Reading a nanobody interface with an Imm33 domain protein

The target, an Imm33 domain-containing immunity protein from Pseudomonadota: MLNPKIFSLPEEELPVKDVPQGYAIVSDQVAKEGMPIRFLYREEPDAAFPPDSGWRMFSGFEDDDYADNADNFHFYSLQRMANYQPAIAKLLHSPTGSVFEQDLHQPDFVAVSDWEIPQE

The starting binder, a nanobody of 119 residues: EVQLQESGGGLVQAGGSLRLSCAASGRSSITGLVGWFRQAPGKEREFVAEIRSLFSRTYYADSVKGRFTISRDNAKNTVYLQMNSLKPEDTAVYYCAAFNPEQEEWAYWGQGTQVTVSS

The two are predicted to dock like this:
């Protein structure tokens, strides 16, 4: 079942407005199970889906088998995801290649420099 | 439920090395975040290091950064703590723990393994 906080309002009524257009690929741990986003990165958009922003969003608790299963990930608008979790809204303006993480030991997202976006 | 079993503790001289192991059994989603803690006599339990299954992300307490390395062997469902340049103040019982994201707490704990560093 979808996380009701993501779809609590019509898109035009969502209060966080300064958000880029497009869609992110989001882990079902976030979008269905209601976990916060704790890891996100922006890669090259999927050419097969032109509205794709390149953003990929994770709870941080996905194991390798979960993360390798495409059925566990779905597209959601950046507008909805930024309203679900306003702390990411400013990050969504970041360019392709950006990586951010919020670990358990601090409240803020920080840029990640010791990890590289996986290649297809 | 997750069950955790530490091994690899012992007596070592200052400057030496040890590798601790934490073997986990149970559901893989519960082991998505595993950490090491330690407790010296008369002190509160303190965080040492953690590793996430997702992209093998790690985090270390300042007191061990650069000396300890946490790693994961998914095939063996085991997490390791490589402890180098050991100091007498590293003497403690070391515990591995697994985080339960639904309860937002370290809900599963091993029995602990003693590490003693002599000067």
């Amino acid at each position: 079942m979808l996380n009701p906080k993501i779809f609590s309002l019509p898109e035009e009524e969502l209060p966080v407005k300064d958000v880029p257009q497009g869609y992110a690929i989001v882990s079902d741990q976030v979008a269905k199970e209601g976990m916060p986003i704790r890891f996100l990165y922006r890669e090259e958009p999927d050419a097969a889906f032109p509205p794709d922003s390149g953003w990929r969003m994770f709870s941080g608790f996905e194991d390798d088998d979960y993360a390798d299963n495409a059925d566990n990930f779905h597209f959601y608008s950046l507008q909805r995801m930024a309203n679900y979790q306003p702390a990411i809204a400013k990050l969504l303006h970041s360019p392709t290649g950006s990586v951010f993480e919020q670990d358990l030991h601090q409240p803020d997202f920080v840029a990640v420099s010791d990890w590289e976006i996986p290649q297809e | 439920e997750v069950q955790l079993q530490e091994s690899g503790g012992g007596l070592v001289q200052a400057g030496g090395s040890l590798r601790l192991s934490c073997a986990a059994s149970g559901r893989s989603s519960i082991t998505g975040l595993v950490g090491w803690f330690r407790q010296a006599p008369g002190k509160e339990r303190e965080f040492v290091a953690e590793i996430r299954s997702l992209f093998s992300r790690t985090y270390y307490a300042d007191s061990v950064k650069g000396r300890f390395t946490i790693s994961r062997d998914n095939a063996k469902n085991t997490v390791y703590l490589q402890m180098n340049s050991l100091k007498p103040e590293d003497t403690a019982v070391y515990y591995c723990a697994a985080f339960n994201p639904e309860q937002e707490e370290w809900a599963y704990w091993g029995q602990g393994t003693q590490v003693t560093v002599s000067s």

The site combines aromatic target residues (Phe39, Tyr41, Phe58, Phe61, Trp115) and the nonpolar Met35 and Leu104 with many acids, including Asp63, Asp64, Glu101, Asp103 and Asp114. The binder meets it mainly through its CDR2 loop, with help from CDR1, CDR3 and the framework. Numbering runs sequentially along each chain and follows no antibody scheme.

Nothing here comes from experiment: structures and binding outcomes alike are computed predictions. Each variant is built on and compared with the best design so far, called the working design, and every substitution is in the binder.

We begin with Phe99Tyr in CDR3, where the phenylalanine rests against the target's Phe61 and Leu104. The way I see it, this is a predicted gain for binding, and it enters the working design. Tyrosine keeps the same partners, so the ring probably does the same job. The contacts do not show what its hydroxyl adds.

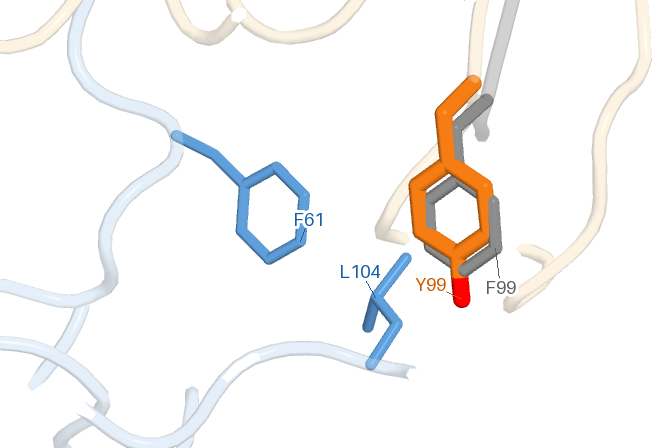
Phe99Tyr beside the target's Phe61 and Leu104, with the old side chain gray, the new one orange and target residues blue. Only one of the repeated predictions is pictured each time, with dashes for its possible hydrogen bonds; the text counts only contacts that most of the models share.

Leu54Ile alters a CDR2 residue lying against the target's Phe58 and Gly60. With it, predicted affinity falls, and Leu54 stays. Isoleucine still reaches Phe58 but trades Gly60 for Glu62 and Ala67, while the binder's Leu33 loses the target's Leu104. The isomers branch at different carbons, so shape is the likely issue.

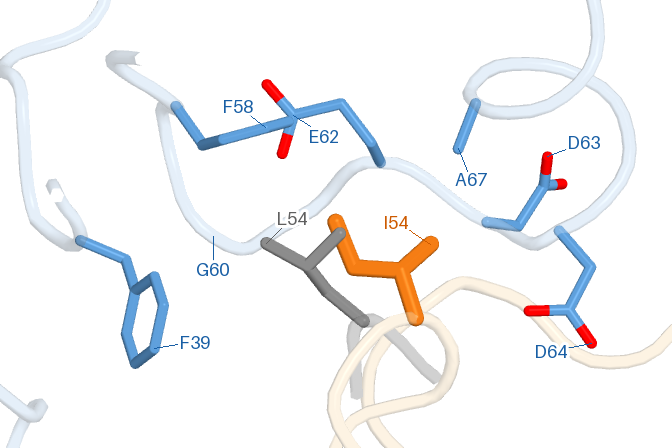
Leu54Ile with target residues including Phe58, Gly60, Glu62 and Ala67.

Ile30Gly, Gly32Val and Tyr59Phe come together. In CDR1, Ile30 has no lasting contact and Gly32 only grazes the target's Gly60 and Phe61; in CDR2, Tyr59 lies against the target's Asp103 and His105. The computed outcome is an improvement, and all three are carried forward. Gly30 stays out of contact, Phe59 keeps the tyrosine's partners, and Val32 settles against the target's Phe61 and Asp63, although the binder's Ser53 loses its hydrogen bonds to Asp64. The valine's added packing is a plausible cause, but this variant cannot assign credit.

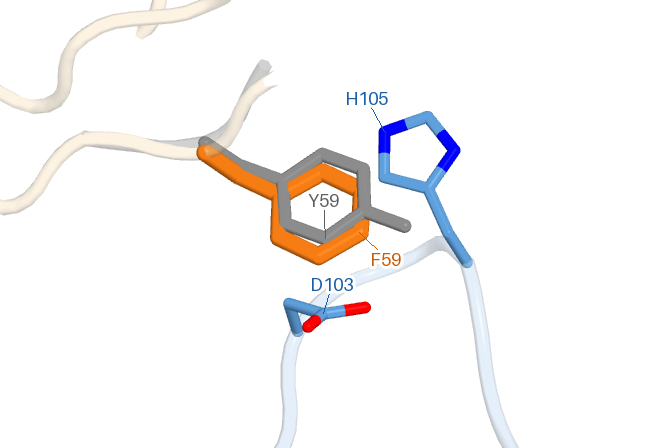
Tyr59Phe beside the target's Asp103 and His105.

Phe55Ile replaces a CDR2 ring nestled among the target's Phe39, Tyr41, Phe58 and Trp115. I read this as a large predicted loss, so Phe55 remains. Isoleucine holds Phe39 and Trp115 and picks up Glu101, but loses Tyr41 and Phe58. New hydrogen bonds from the binder's Ser28 and Ser29 to the target's Asp63 do not compensate. A short, branched side chain probably cannot span this aromatic pocket.

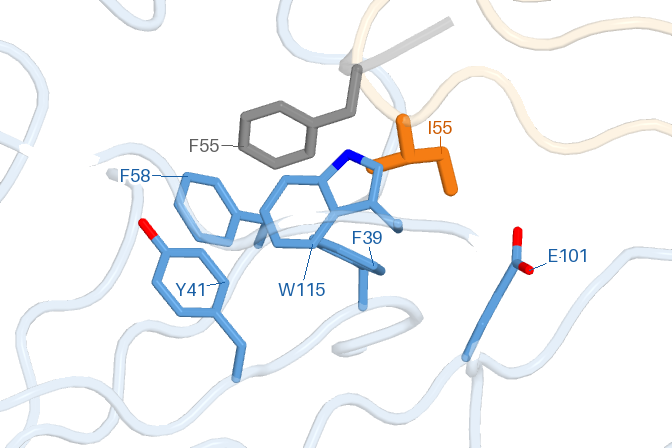
Phe55Ile among the target's Phe39, Tyr41, Phe58, Glu101 and Trp115.

Next come Val32Asn, Leu33Met and Arg57Lys. Val32 touches the target's Phe61 and Asp63, and Leu33 its Phe61 and Leu104. Arg57, in CDR2, lies on the target's Phe39 and forms salt bridges with Glu101 and Asp114. Predicted affinity falls steeply, and the set is dropped. No reliable binding pose emerges, so there are no new contacts to read. A polar residue beside Phe61 could hurt, as could losing arginine's broad charged tip.

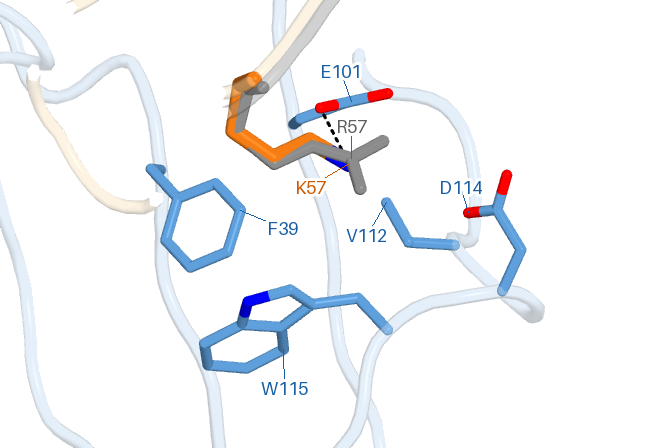
Arg57Lys with target residues including Phe39, Glu101 and Asp114.

Another variant combines Leu33Ser, Glu50Arg and Tyr99Trp. Leu33 and Tyr99 both cover the target's Phe61 and Leu104, and Glu50 in CDR2 hydrogen-bonds to its His105. The modelled result is a large loss, and none is kept. Again the binder's placement is uncertain. Shrinking one side chain and enlarging another may spoil their shared patch, but the charge reversal could equally be responsible.

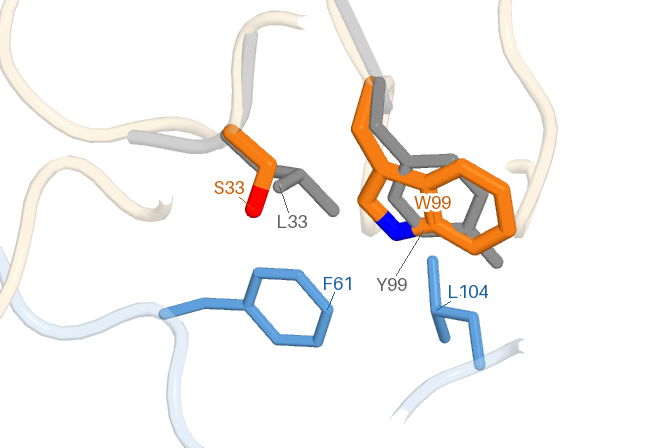
Tyr99Trp and Leu33Ser, laid onto the earlier design's pose, near the target's Phe61 and Leu104.

Arg57His changes only the arginine that lies on the target's Phe39 and pairs with Glu101 and Asp114. To my eye this is a large loss for predicted binding, and Arg57 stays. Histidine hydrogen-bonds to Glu101 and touches Asp103, but the salt bridges and Phe39 contact vanish, and the binder's Leu54 slips off the target's Phe58 and Gly60. Shorter and mostly uncharged, histidine probably cannot link the acids as arginine does.

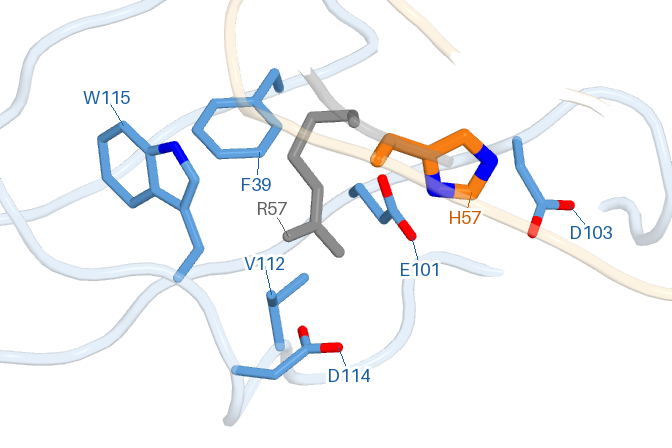
Arg57His with target residues including Phe39, Glu101, Asp103 and Asp114.

Pro101Glu replaces the CDR3 proline that sits against the target's Met35 and Phe61. With it, expected affinity falls, so the proline is retained. Glutamate touches the same residues, leaving the contacts uninformative. Plausibly a charge suits this nonpolar spot poorly, or the loop misses proline's rigidity.

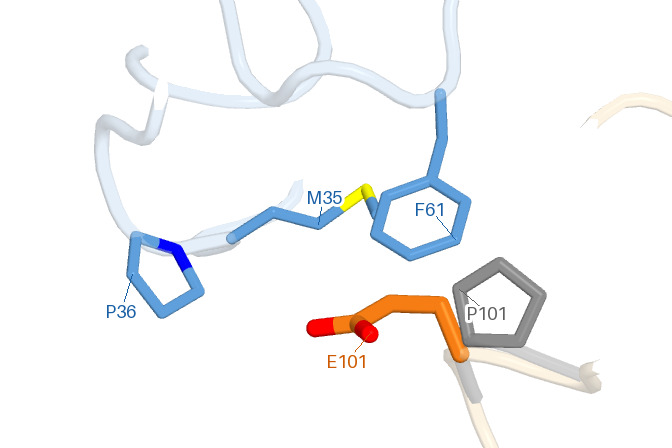
Pro101Glu beside the target's Met35, Pro36 and Phe61.

Val32Ile, Leu54Gly and Phe55Tyr are tried together. Val32 meets the target's Phe61 and Asp63, Leu54 its Phe58 and Gly60, and Phe55 the aromatic pocket. The predicted outcome is a large loss, and the working design stands. Ile32 keeps the valine's partners, but Gly54 only brushes the target's Asp64 and Trp115, and Tyr55 holds Phe39 and Trp115 without Tyr41 or Phe58. Removing the leucine, adding a hydroxyl, or both may unseat the loop.

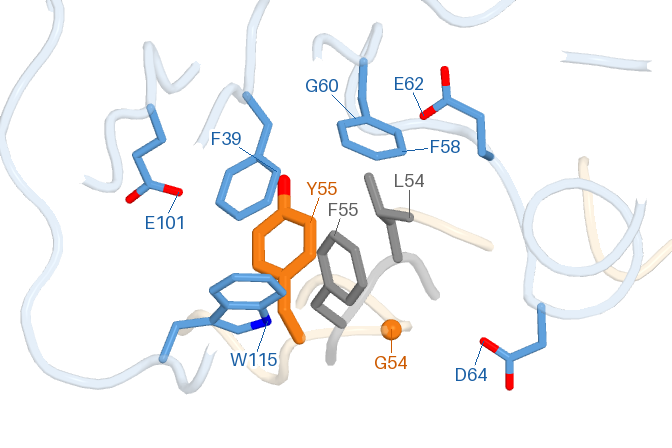
Phe55Tyr and Leu54Gly with target residues including Phe39, Phe58, Gly60, Asp64 and Trp115.

Phe55Leu returns to the ring that touches the target's Phe39, Tyr41, Phe58 and Trp115. As I read the prediction, it is a large loss, and it is set aside. Leucine keeps Phe39 and Trp115 and makes a backbone hydrogen bond with the latter, yet misses Tyr41 and Phe58, just as isoleucine and tyrosine do. The binder's Leu54 and Arg57 also lose their packing on Phe58 and Phe39, respectively. Hydrophobicity alone seems insufficient in a pocket that fits phenylalanine's shape.

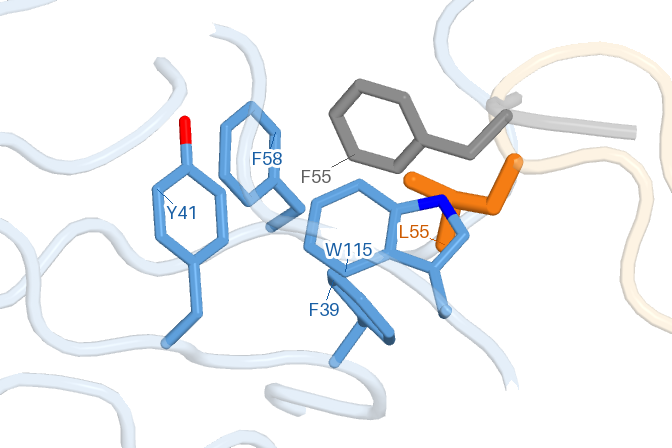
Phe55Leu among the target's Phe39, Tyr41, Phe58 and Trp115.

Leu54Met puts a longer, unbranched side chain where leucine meets the target's Phe58 and Gly60. Modelled affinity falls, and leucine stays. Methionine keeps both partners and adds Glu62, while the binder's Ser53 loses the target's Asp63. Together with the isoleucine result, this suggests that leucine's particular shape helps seat the loop.

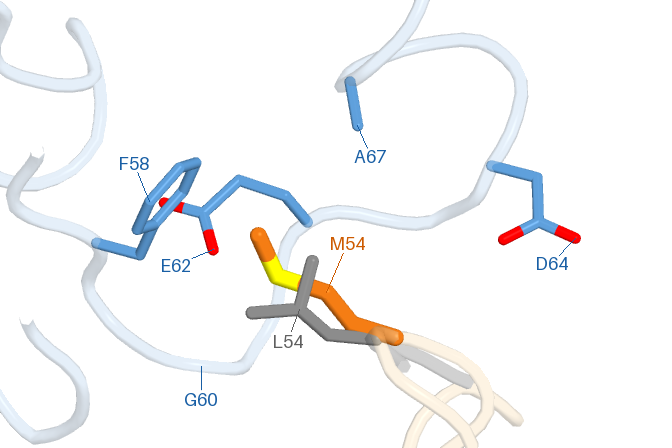
Leu54Met with target residues including Phe58, Gly60 and Glu62.

Pro101Asn places a neutral, polar residue at the proline's spot against the target's Met35 and Phe61. The computed outcome is a loss, and it is not adopted. Asparagine, like glutamate, keeps both contacts. Charge therefore cannot be the common explanation; both may lack proline's nonpolar ring or its restraint on the backbone.

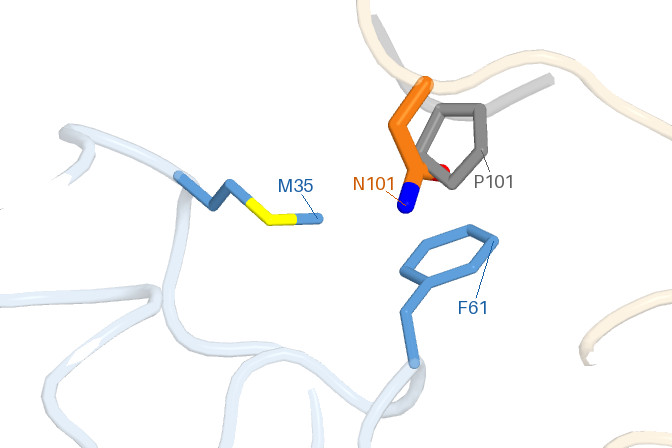
Pro101Asn beside the target's Met35 and Phe61.

Leu33Met, Leu54Phe and Phe59Leu exchange nonpolar side chains. Leu33 touches the target's Phe61 and Leu104, Leu54 its Phe58 and Gly60, and Phe59 its Asp103 and His105. I take the set as a predicted loss, and it is discarded. Each newcomer keeps the old partners, and Phe54 adds Phe39 and Glu62. The binder's Arg52 gains a salt bridge to the target's Glu101, but Phe55 loses Tyr41. A bulky neighbor may nudge Phe55 aside, though no single substitution can be blamed.

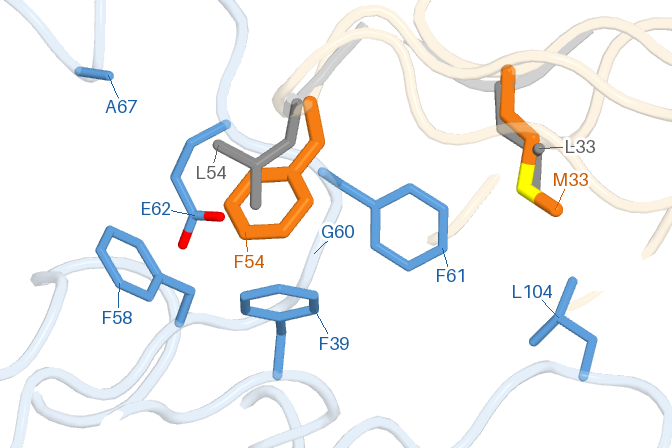
Leu54Phe and Leu33Met with target residues including Phe39, Phe58, Gly60, Phe61 and Leu104.

Phe59Tyr restores the starting residue where the ring lies against the target's Asp103 and His105. With it, predicted affinity stays about where it is, and the working design keeps Phe59. The contacts are unchanged, so the hydroxyl seems to matter little. The earlier three-substitution gain therefore probably comes from Ile30Gly, Gly32Val or both.

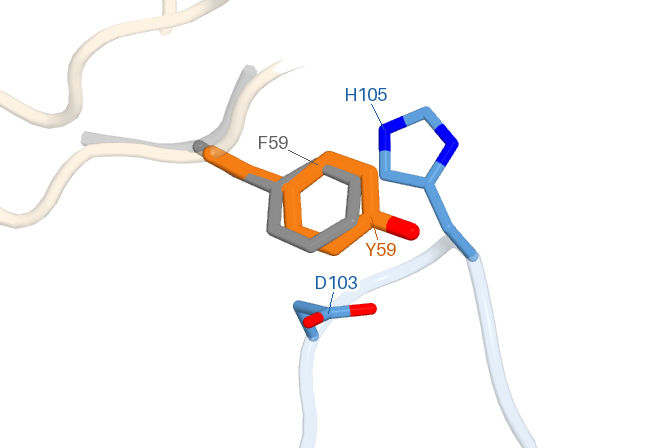
Phe59Tyr beside the target's Asp103 and His105.

Ser53Tyr enlarges a small CDR2 residue that touches the target's Asp63. The outcome for modelled binding is a large loss, and serine remains. Tyrosine still meets Asp63, but the binder's Phe55 loses the target's Tyr41 and Phe58, and Val32 loses Phe61. The binder's Leu54 gains contact with Phe39 and a backbone hydrogen bond to Glu62, to no avail. The ring probably needs more room than it has and displaces its neighbors.

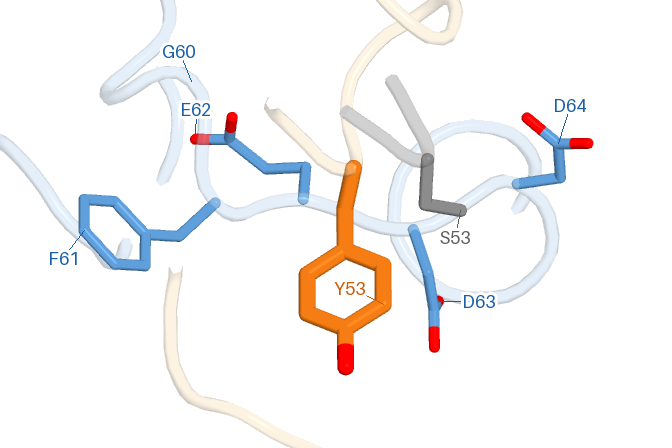
Ser53Tyr alongside the target's stretch from Gly60 to Asp64.

Leu54Tyr, Arg57Ile and Tyr99Met arrive as a set. Leu54 rests on the target's Phe58 and Gly60, Arg57 on Phe39 while pairing with Glu101 and Asp114, and Tyr99 on Phe61 and Leu104. The way I see it, this is a large predicted loss, and nothing is carried forward. No dependable pose is found. Isoleucine cannot form the salt bridges, which fits the histidine result, but the other substitutions may contribute.

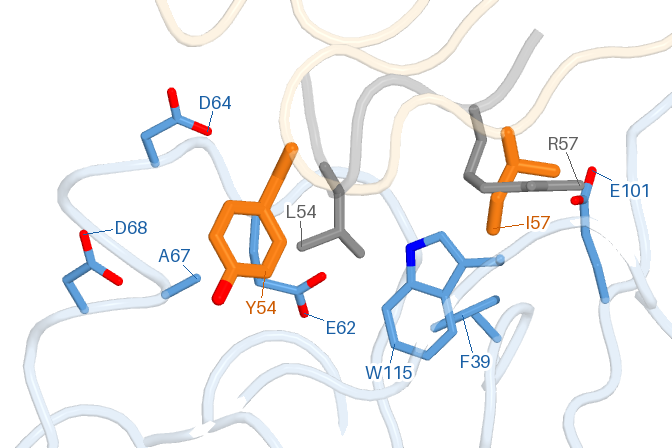
Arg57Ile and Leu54Tyr with target residues including Phe39, Glu62, Glu101 and Trp115.

Arg52Lys alters a CDR2 arginine that hydrogen-bonds to the backbone of the target's Gly60. With it, predicted affinity rises, and Lys52 joins the working design. Lysine gives up that bond for a salt bridge with the target's Asp103, and the binder's Phe59 gains Gln106. There are possible costs: the binder's Leu33 loses Leu104, and its Glu50 and Glu102 now lie near the target's like-charged Asp103 and Glu33, respectively. The new charge pair probably outweighs these.

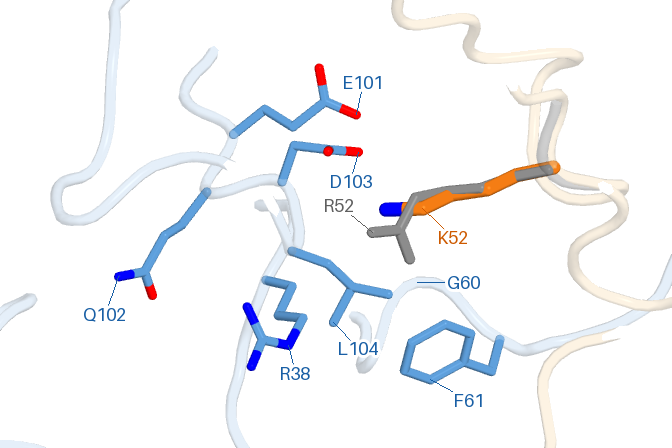
Arg52Lys with target residues including Gly60, Glu101 and Asp103.

Glu50Leu, Arg57Tyr and Pro101Gly are combined. Glu50 sits near the target's Asp103, Arg57 lies against Phe39 and pairs with Glu101 and Asp114, and Pro101 touches Met35 and Phe61. The computed outcome is a large loss, and the working design is unchanged. The complex has no trustworthy pose. Any relief of repulsion at position 50 may be swamped by losing the arginine and proline, each costly to replace on its own.

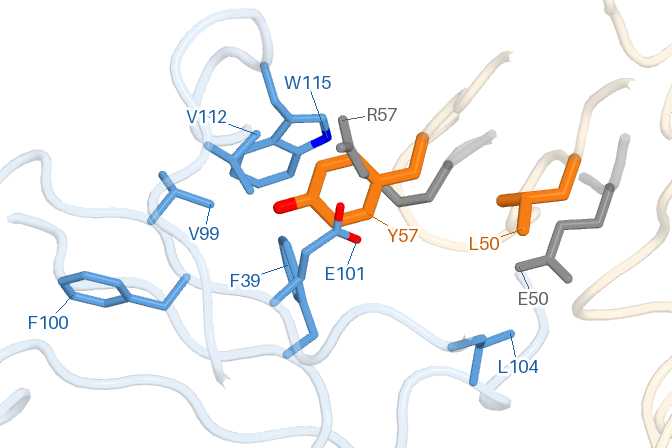
Arg57Tyr and Glu50Leu with target residues including Phe39, Glu101, Leu104 and Trp115.

The best design overall carries Ile30Gly, Gly32Val, Arg52Lys, Tyr59Phe and Phe99Tyr. It is predicted to bind far better than the starting nanobody, with a confidently modelled interface.

Its sequence: EVQLQESGGGLVQAGGSLRLSCAASGRSSGTVLVGWFRQAPGKEREFVAEIKSLFSRTFYADSVKGRFTISRDNAKNTVYLQMNSLKPEDTAVYYCAAYNPEQEEWAYWGQGTQVTVSS

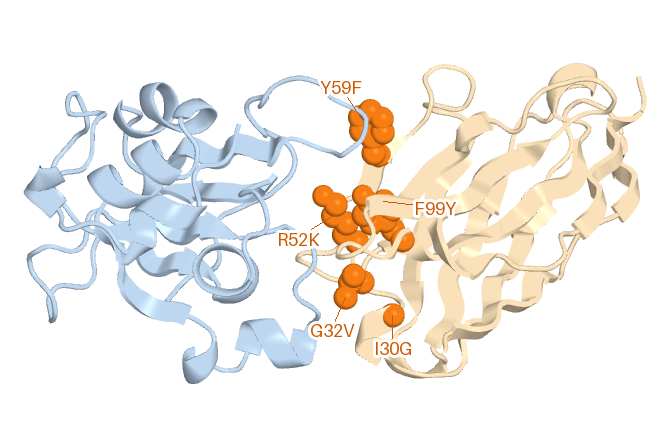
The whole final complex, with the target pale blue, the binder pale orange and side chains that differ from the start as orange spheres.

For this target, the predictions favor a closely fitted CDR2. They prefer a small residue at binder position 53, leucine at 54 against the target's Phe58 and Gly60, and phenylalanine at 55 reaching Phe39, Tyr41, Phe58 and Trp115. They also favor well-placed positive charges: arginine at 57 for the target's Glu101 and Asp114, and lysine at 52 for Asp103. Either phenylalanine or tyrosine serves at 59.

Around the target's Phe61, the predictions favor tyrosine at binder position 99 and proline at 101. Val32 and Leu33 complete that nonpolar cover, though neither position is tested alone. The changes to avoid are bulk at 53, reshaping at 54, an aliphatic residue at 55, loss of the arginine at 57 and polar replacements at 101. Above all, be wary of new contacts that cost Phe55 its reach to the target's Tyr41 and Phe58, since every variant that makes that trade is predicted to bind less well.